# Editing a nanobody against a DUF1934 protein

The target was a DUF1934 domain-containing protein from the Terrabacteria group of bacteria.

Target sequence: MKKQIQIHFSLGQINGSSTLFNVDGFVEEHVHFKRIIFVEPSDDNAKTVIDIYDDNRVIINRFGKIHTKMVYILNEETLATLKTDFGYEVSMSNYTHELRIESNLLAITYQTLSDKEQGGHHKLLITWEK

Starting nanobody: QVQLVESGGGLVQPGGSLRLSCAASGFILSRYVMNWYRQVPGQGLEWVTSIDTDGNTKYADSVKGRFTVSRDNPKSTVSLQMNSLKPEDTGVYYCMAFKPTLLARPHWGQGTQVTVSS

A model of the two together, with the target as the first chain:
């Protein structure tokens, strides 16, 4: 039960680069979560899967040559992981400072351990429409 | 902007050696995991070797003992010394870089051709 949507993606880092794109994707309604799926317009063509749970937990998996998994829970320390197809793996702490979920909007302000060491954090904004 | 440029490819006889170089710009090399991949004719893209931010190396079984990866962070270069080359090593060699963070996105060079034939 996939519905086609247009996705507006923005991810910025203080003192760093930003990633901005618009892409077609899909939304699925499941019993306990909403799933958003899209393929990034990049050389890697990474597939991003965003699961927004009824309890306001958000899980973002990005599948490509590099697989990342982020867990976002407001005001909680969670695990972020990165894996490659040649066995490189790293995990680090993530902390979610702001988490806003609306019917067609997801906004997250978060910080990983490496970002704290470099004095920065990320702002993710995703909106979508039919 | 991240840019990777490979060089040092060419034609070499079996048993010969080549040294590939990957020149990096637009980022701090020491913060990136650096990788070599190759596109071998009739096969998909194959991982060859990696060198992480601490200098630890890993090699595909097919190249262990023959290839050596190294990094020179001050010169923003990564090198691949290829010894005892075989015809099976023929392909286009790509440098790939990623920062081991949540925004881990591979950055690819354009490749350099290595041809091993008599």

The structures here were computed rather than measured, so every effect on binding is a prediction. Residues are numbered sequentially along each chain, with no antibody numbering scheme.

The starting binder gripped the target in two main ways. Its framework, CDR1 and CDR2 gathered around the target's Phe86 and Tyr88, while its Tyr37 hydrogen-bonded to the neighboring Asp85. Its CDR3 loop lay across a largely hydrophobic surface, led by Phe98, Leu102 and Leu103, and the backbone of Ala104 hydrogen-bonded to the target's Arg62. Each round of binder edits was made on the best design so far, the working design, and compared with it.

## 1. Asn35 to Ser, Arg105 to Gln

These edits left predicted binding about the same. In CDR1, the shorter serine only grazed the target's Phe86, where asparagine had packed. In CDR3, glutamine removed a positive charge from beside the target's Arg62. A lost contact may have offset the eased repulsion, and neither edit was kept.

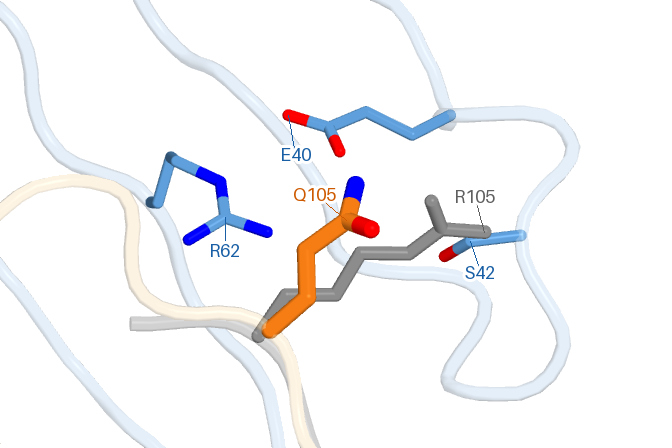
Arg105 to Gln near the target's Glu40, Ser42 and Arg62, with the old side chain gray, the new one orange and target residues blue. These views use one predicted model apiece and draw its polar contacts as dashes; the text counts only contacts that most of the models share.

## 2. Phe98 to Ile, Leu103 to Thr

This design was predicted to bind more weakly and was dropped. Phe98 had nestled among the target's Ile66, Leu82, Thr84, Phe86 and Tyr88, while Leu103 lay against Leu11 and His122. Both replacements offer less hydrophobic surface, a plausible cause, though the model could not place the variant reliably.

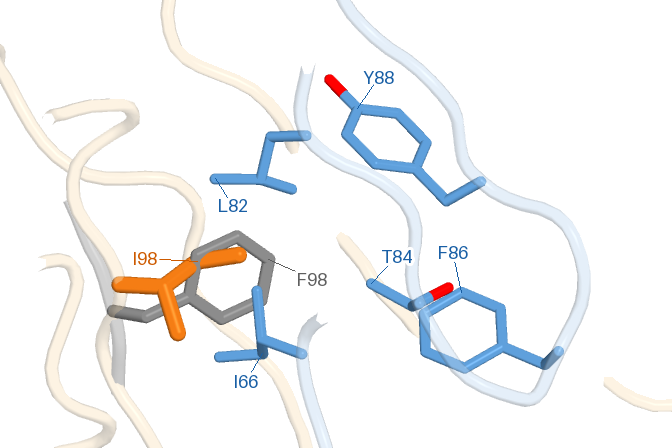
Phe98 to Ile with the target's Ile66, Leu82, Thr84, Phe86 and Tyr88.

## 3. Lys58 to Phe, Leu103 to Lys

Predicted binding was essentially unchanged. The new CDR2 ring packed against the target's Phe86 and Tyr88, which lysine had only brushed. Meanwhile, Lys103 kept the contact with the target's His122 but lost Leu11. The effects may have canceled, and the starting design stayed in place.

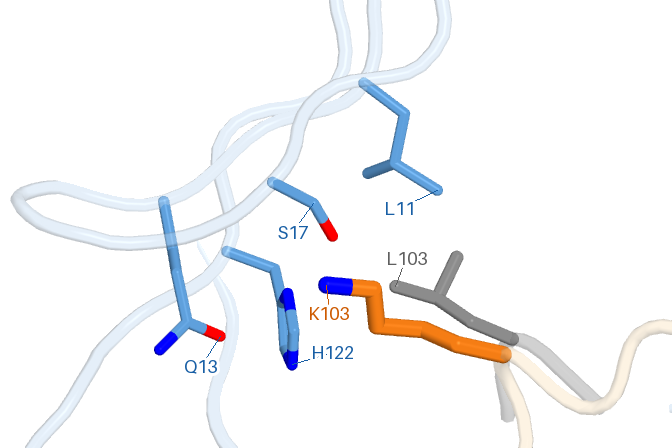
Leu103 to Lys beside the target's Leu11, Gln13, Ser17 and His122.

## 4. Pro106 to Tyr

With this single edit, the nanobody was predicted to bind more weakly. Pro106 had rested on the target's Asp44 and Ile66, and the variant's position was uncertain. Proline restricts the backbone, so the bulkier, more flexible tyrosine may have unsettled the end of CDR3. Proline stayed.

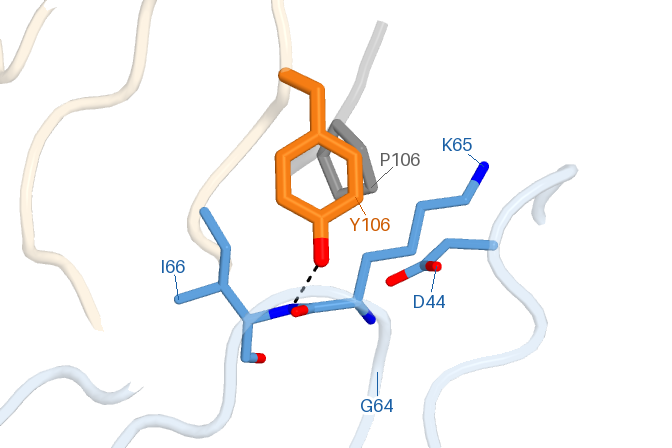
Pro106 to Tyr near the target's Asp44, Lys65 and Ile66.

## 5. Phe98 to His, Leu102 to Lys

The pair was predicted to bind far more weakly and was discarded. Histidine put a smaller, polar ring into Phe98's hydrophobic site, and lysine brought a charge to where Leu102 had met the target's Met70 and Ala80. No dependable structure emerged, but burying either group would probably be costly.

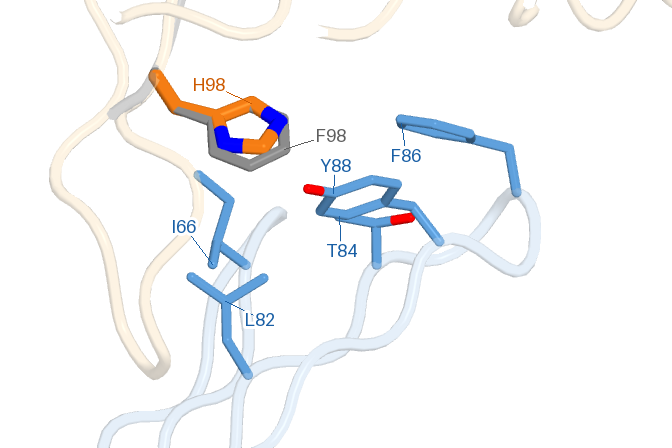
Phe98 to His, overlaid on the earlier design's pose, with the target's Ile66, Leu82, Thr84, Phe86 and Tyr88.

## 6. Lys58 to Arg, Phe98 to Leu

This combination was also predicted to bind more weakly, so it was set aside. Its placement was unresolved. Lys58 had made only glancing contacts and arginine preserved its charge, which makes the loss of Phe98's broad ring the likelier, though unproven, cause.

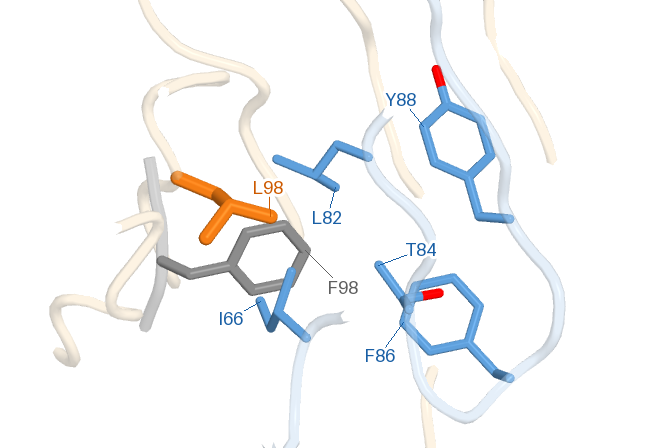
Phe98 to Leu among the target's Ile66, Leu82, Thr84, Phe86 and Tyr88.

## 7. Ser50 to Asp, Leu102 to Arg

Predicted binding fell sharply, and both edits were dropped. Ser50 in CDR2 had touched the target's Phe86, and Leu102 its Met70 and Ala80. The model found no convincing arrangement, perhaps because both edits introduced charges at nonpolar contacts with little to compensate for shedding water.

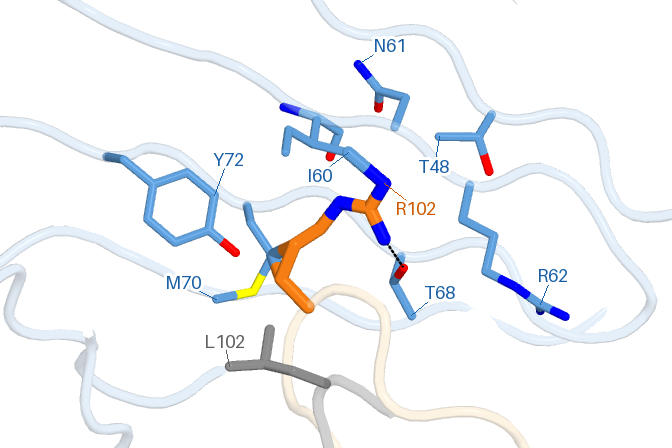
Leu102 to Arg with target residues including Ile60, Arg62, Thr68 and Met70.

## 8. Arg105 to Trp

Tryptophan here was predicted to bind more weakly and was not kept. It removed the like-charge pairing with the target's Arg62, yet left the complex poorly defined. A large, rigid ring may not fit at this point in CDR3.

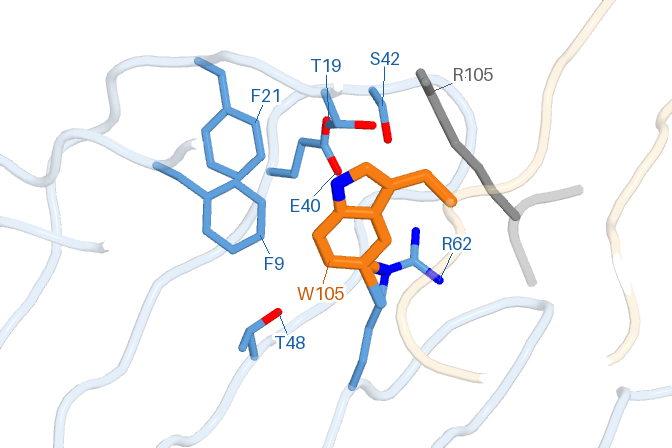
Arg105 to Trp with target residues including Phe9, Phe21, Glu40 and Arg62.

## 9. Thr53 to Ile, Lys99 to Arg

This design was predicted to bind more tightly and became the working design. In CDR2, Ile53 packed on the target's Ser114, where threonine had made no lasting contact. In CDR3, Arg99 kept lysine's light contacts with the target's Leu82 and Gln118 and also reached Gln13. Either edit could have helped.

The modelled contacts now differed elsewhere too: the binder's Lys58 lay on Tyr88, Phe98 reached Val90, and Leu103 sat against Phe9, Leu11, Thr19 and Arg62.

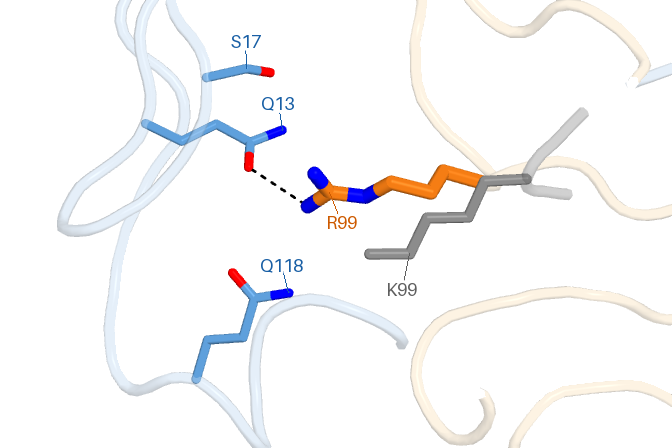
Lys99 to Arg near the target's Gln13, Ser17 and Gln118.

## 10. Phe98 to Trp

The nanobody was predicted to bind more tightly with tryptophan, which was carried forward. The larger ring kept phenylalanine's contacts with the target's Ile66, Leu82 and Val90 and added Thr84. This hydrophobic site evidently had room for a broader aromatic face.

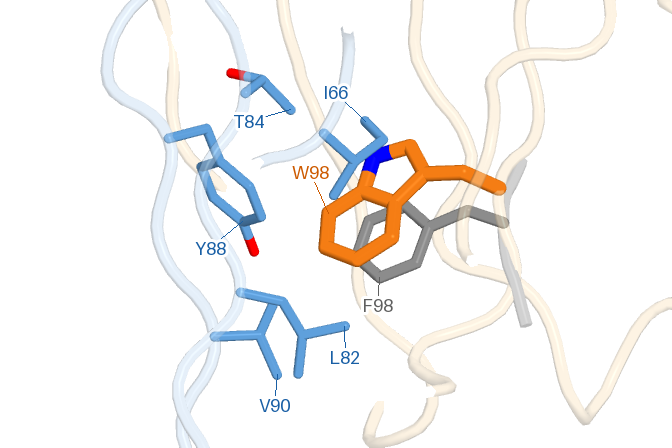
Phe98 to Trp among the target's Ile66, Leu82, Thr84, Tyr88 and Val90.

## 11. Lys58 to Asn, Leu103 to Ile

Together these edits were predicted to bind more weakly, and neither was retained. Asn58 still packed on the target's Tyr88, but Ile103 lost Leu11 and Thr19, holding only Phe9 and Arg62. Isoleucine branches nearer the backbone and may lack leucine's reach. The binder's Arg105 gained a salt bridge to Glu40, but also came close to the positively charged Arg62.

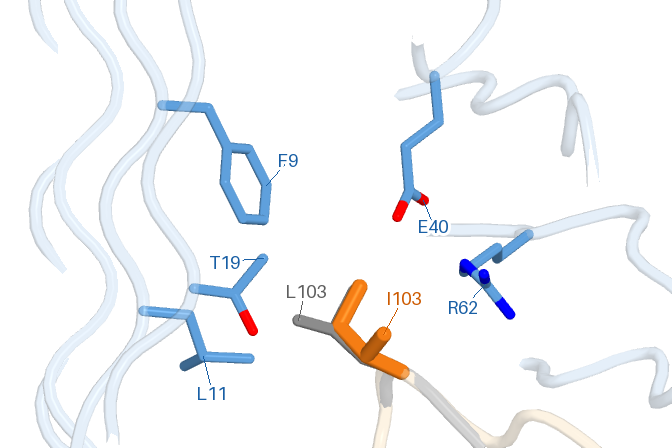
Leu103 to Ile with the target's Phe9, Leu11, Thr19, Glu40 and Arg62.

## 12. Thr101 to Ala, Arg105 to Lys

These CDR3 edits were predicted to bind more tightly, and both joined the working design. Ala101 brushed the target's Thr68 and Leu82, as threonine had, and now Met92 as well. Lys105, like arginine, merely grazed Ile66. Such small contact changes do not explain the gain.

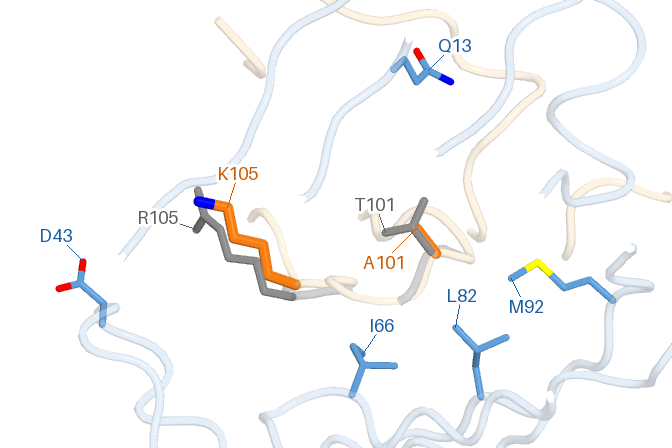
Thr101 to Ala and Arg105 to Lys, with the target's Gln13, Asp43, Ile66, Leu82 and Met92.

## 13. Ile28 to Thr, Ala101 to Thr

The resulting design was predicted to bind more weakly and was passed over. Position 28 in CDR1 made no persistent target contact either way, Thr101 kept alanine's light contacts, and the binder's Asp52 even gained a hydrogen bond to Tyr88. The contacts offer no explanation. Alongside design 12, the result suggests a preference for alanine at 101, though that edit was never tested alone.

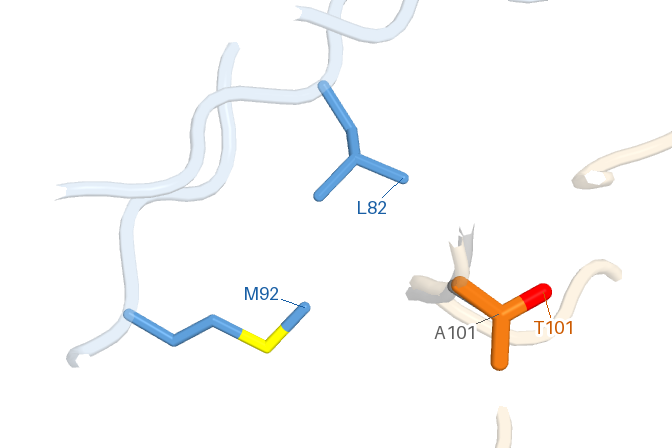
Ala101 to Thr beside the target's Leu82 and Met92.

## 14. Ile53 to Thr, Trp98 to Phe

Restoring these starting residues gave a design predicted to bind more tightly, and it became the working design. Ile53 had by now lost steady contact with the target, and threonine made none either. Phe98 matched tryptophan's contacts with Ile66, Leu82, Thr84 and Val90, while the binder's Val33 gained packing on Val90 and Pro106 on Ile66. The smaller ring may have let its neighbors settle closer, so the better aromatic could depend on the surrounding sequence.

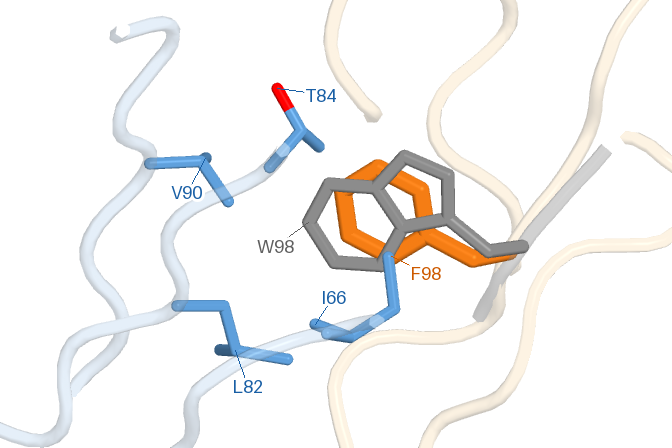
Trp98 to Phe among the target's Ile66, Leu82, Thr84 and Val90.

## 15. Leu102 to Val, Leu103 to Ile

This variant was predicted to bind far more weakly and was abandoned. Val102 kept the target's Met70 but traded Ile60 for Thr68 and Ala80. Ile103 left Phe9, Leu11, Thr19 and Arg62 altogether and moved to Met70. The whole binder shifted, gaining contacts with Asp85 and Phe86 while giving up packing on Tyr88 and Val90. Both replacements are hydrophobic, so side-chain shape was probably at fault.

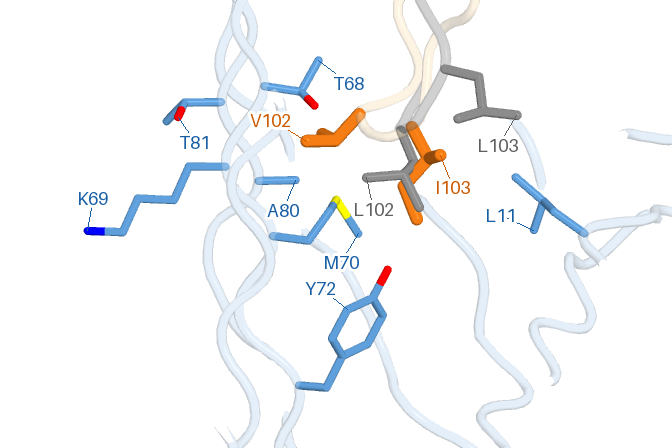
Leu102 to Val and Leu103 to Ile, with target residues including Leu11, Thr68, Met70 and Ala80.

## 16. Arg31 to Gln, Phe98 to Met

Predicted binding was much weaker, and the working design stood. In CDR1, Gln31 only skimmed the target's Gln118, where arginine had packed. Met98 held Ile66 and Thr84 but lost Leu82 and Val90, suggesting that a flexible chain covers this site less well than a ring. Both losses may have contributed.

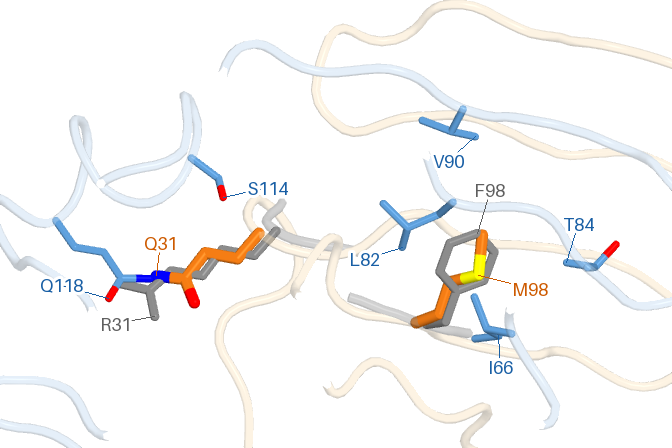
Phe98 to Met and Arg31 to Gln, with target residues including Ile66, Leu82, Val90 and Gln118.

## What this target wants

Design 14 was the best overall, predicted to bind far more tightly than the start and with a confidently modelled interface. It retained three edits, all in CDR3: Lys99 to Arg, Thr101 to Ala and Arg105 to Lys.

Final nanobody: QVQLVESGGGLVQPGGSLRLSCAASGFILSRYVMNWYRQVPGQGLEWVTSIDTDGNTKYADSVKGRFTVSRDNPKSTVSLQMNSLKPEDTGVYYCMAFRPALLAKPHWGQGTQVTVSS

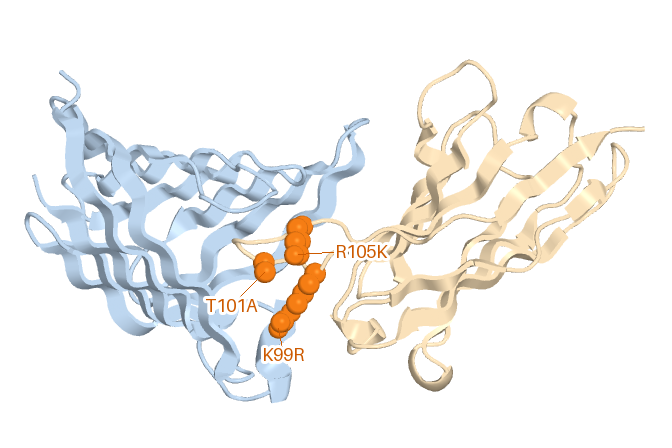
The final complex, with the target pale blue, the binder pale orange and side chains that differ from the start as orange spheres.

The predictions favored a well-fitted hydrophobic CDR3. Binder position 98 wanted phenylalanine or tryptophan against the target's Ile66, Leu82, Thr84 and Val90. Leucine suited 102, against Ile60 and Met70, and 103, against Phe9, Leu11, Thr19 and Arg62. Pro100 packed on Leu82 and Met92, and Pro106 on Lys65 and Ile66.

Polar contacts completed the loop's grip: Arg99 formed a salt bridge with the target's Asp115, and Ala104 kept its backbone hydrogen bond to Arg62. Small alanine at 101 and flexible lysine at 105 were favored as a pair. Outside CDR3, the binder's Val33, Tyr37, Trp47, Ser50 and Lys58 covered the target's Phe86, Tyr88 and Val90, while Arg31 rested on Gln118.

The predictions argued against tryptophan at 105 and tyrosine at 106, each tested alone. From paired edits, they also cautioned against aliphatic or polar residues at 98, charges at 50 or 102, and side chains that branch near the backbone at 102 or 103.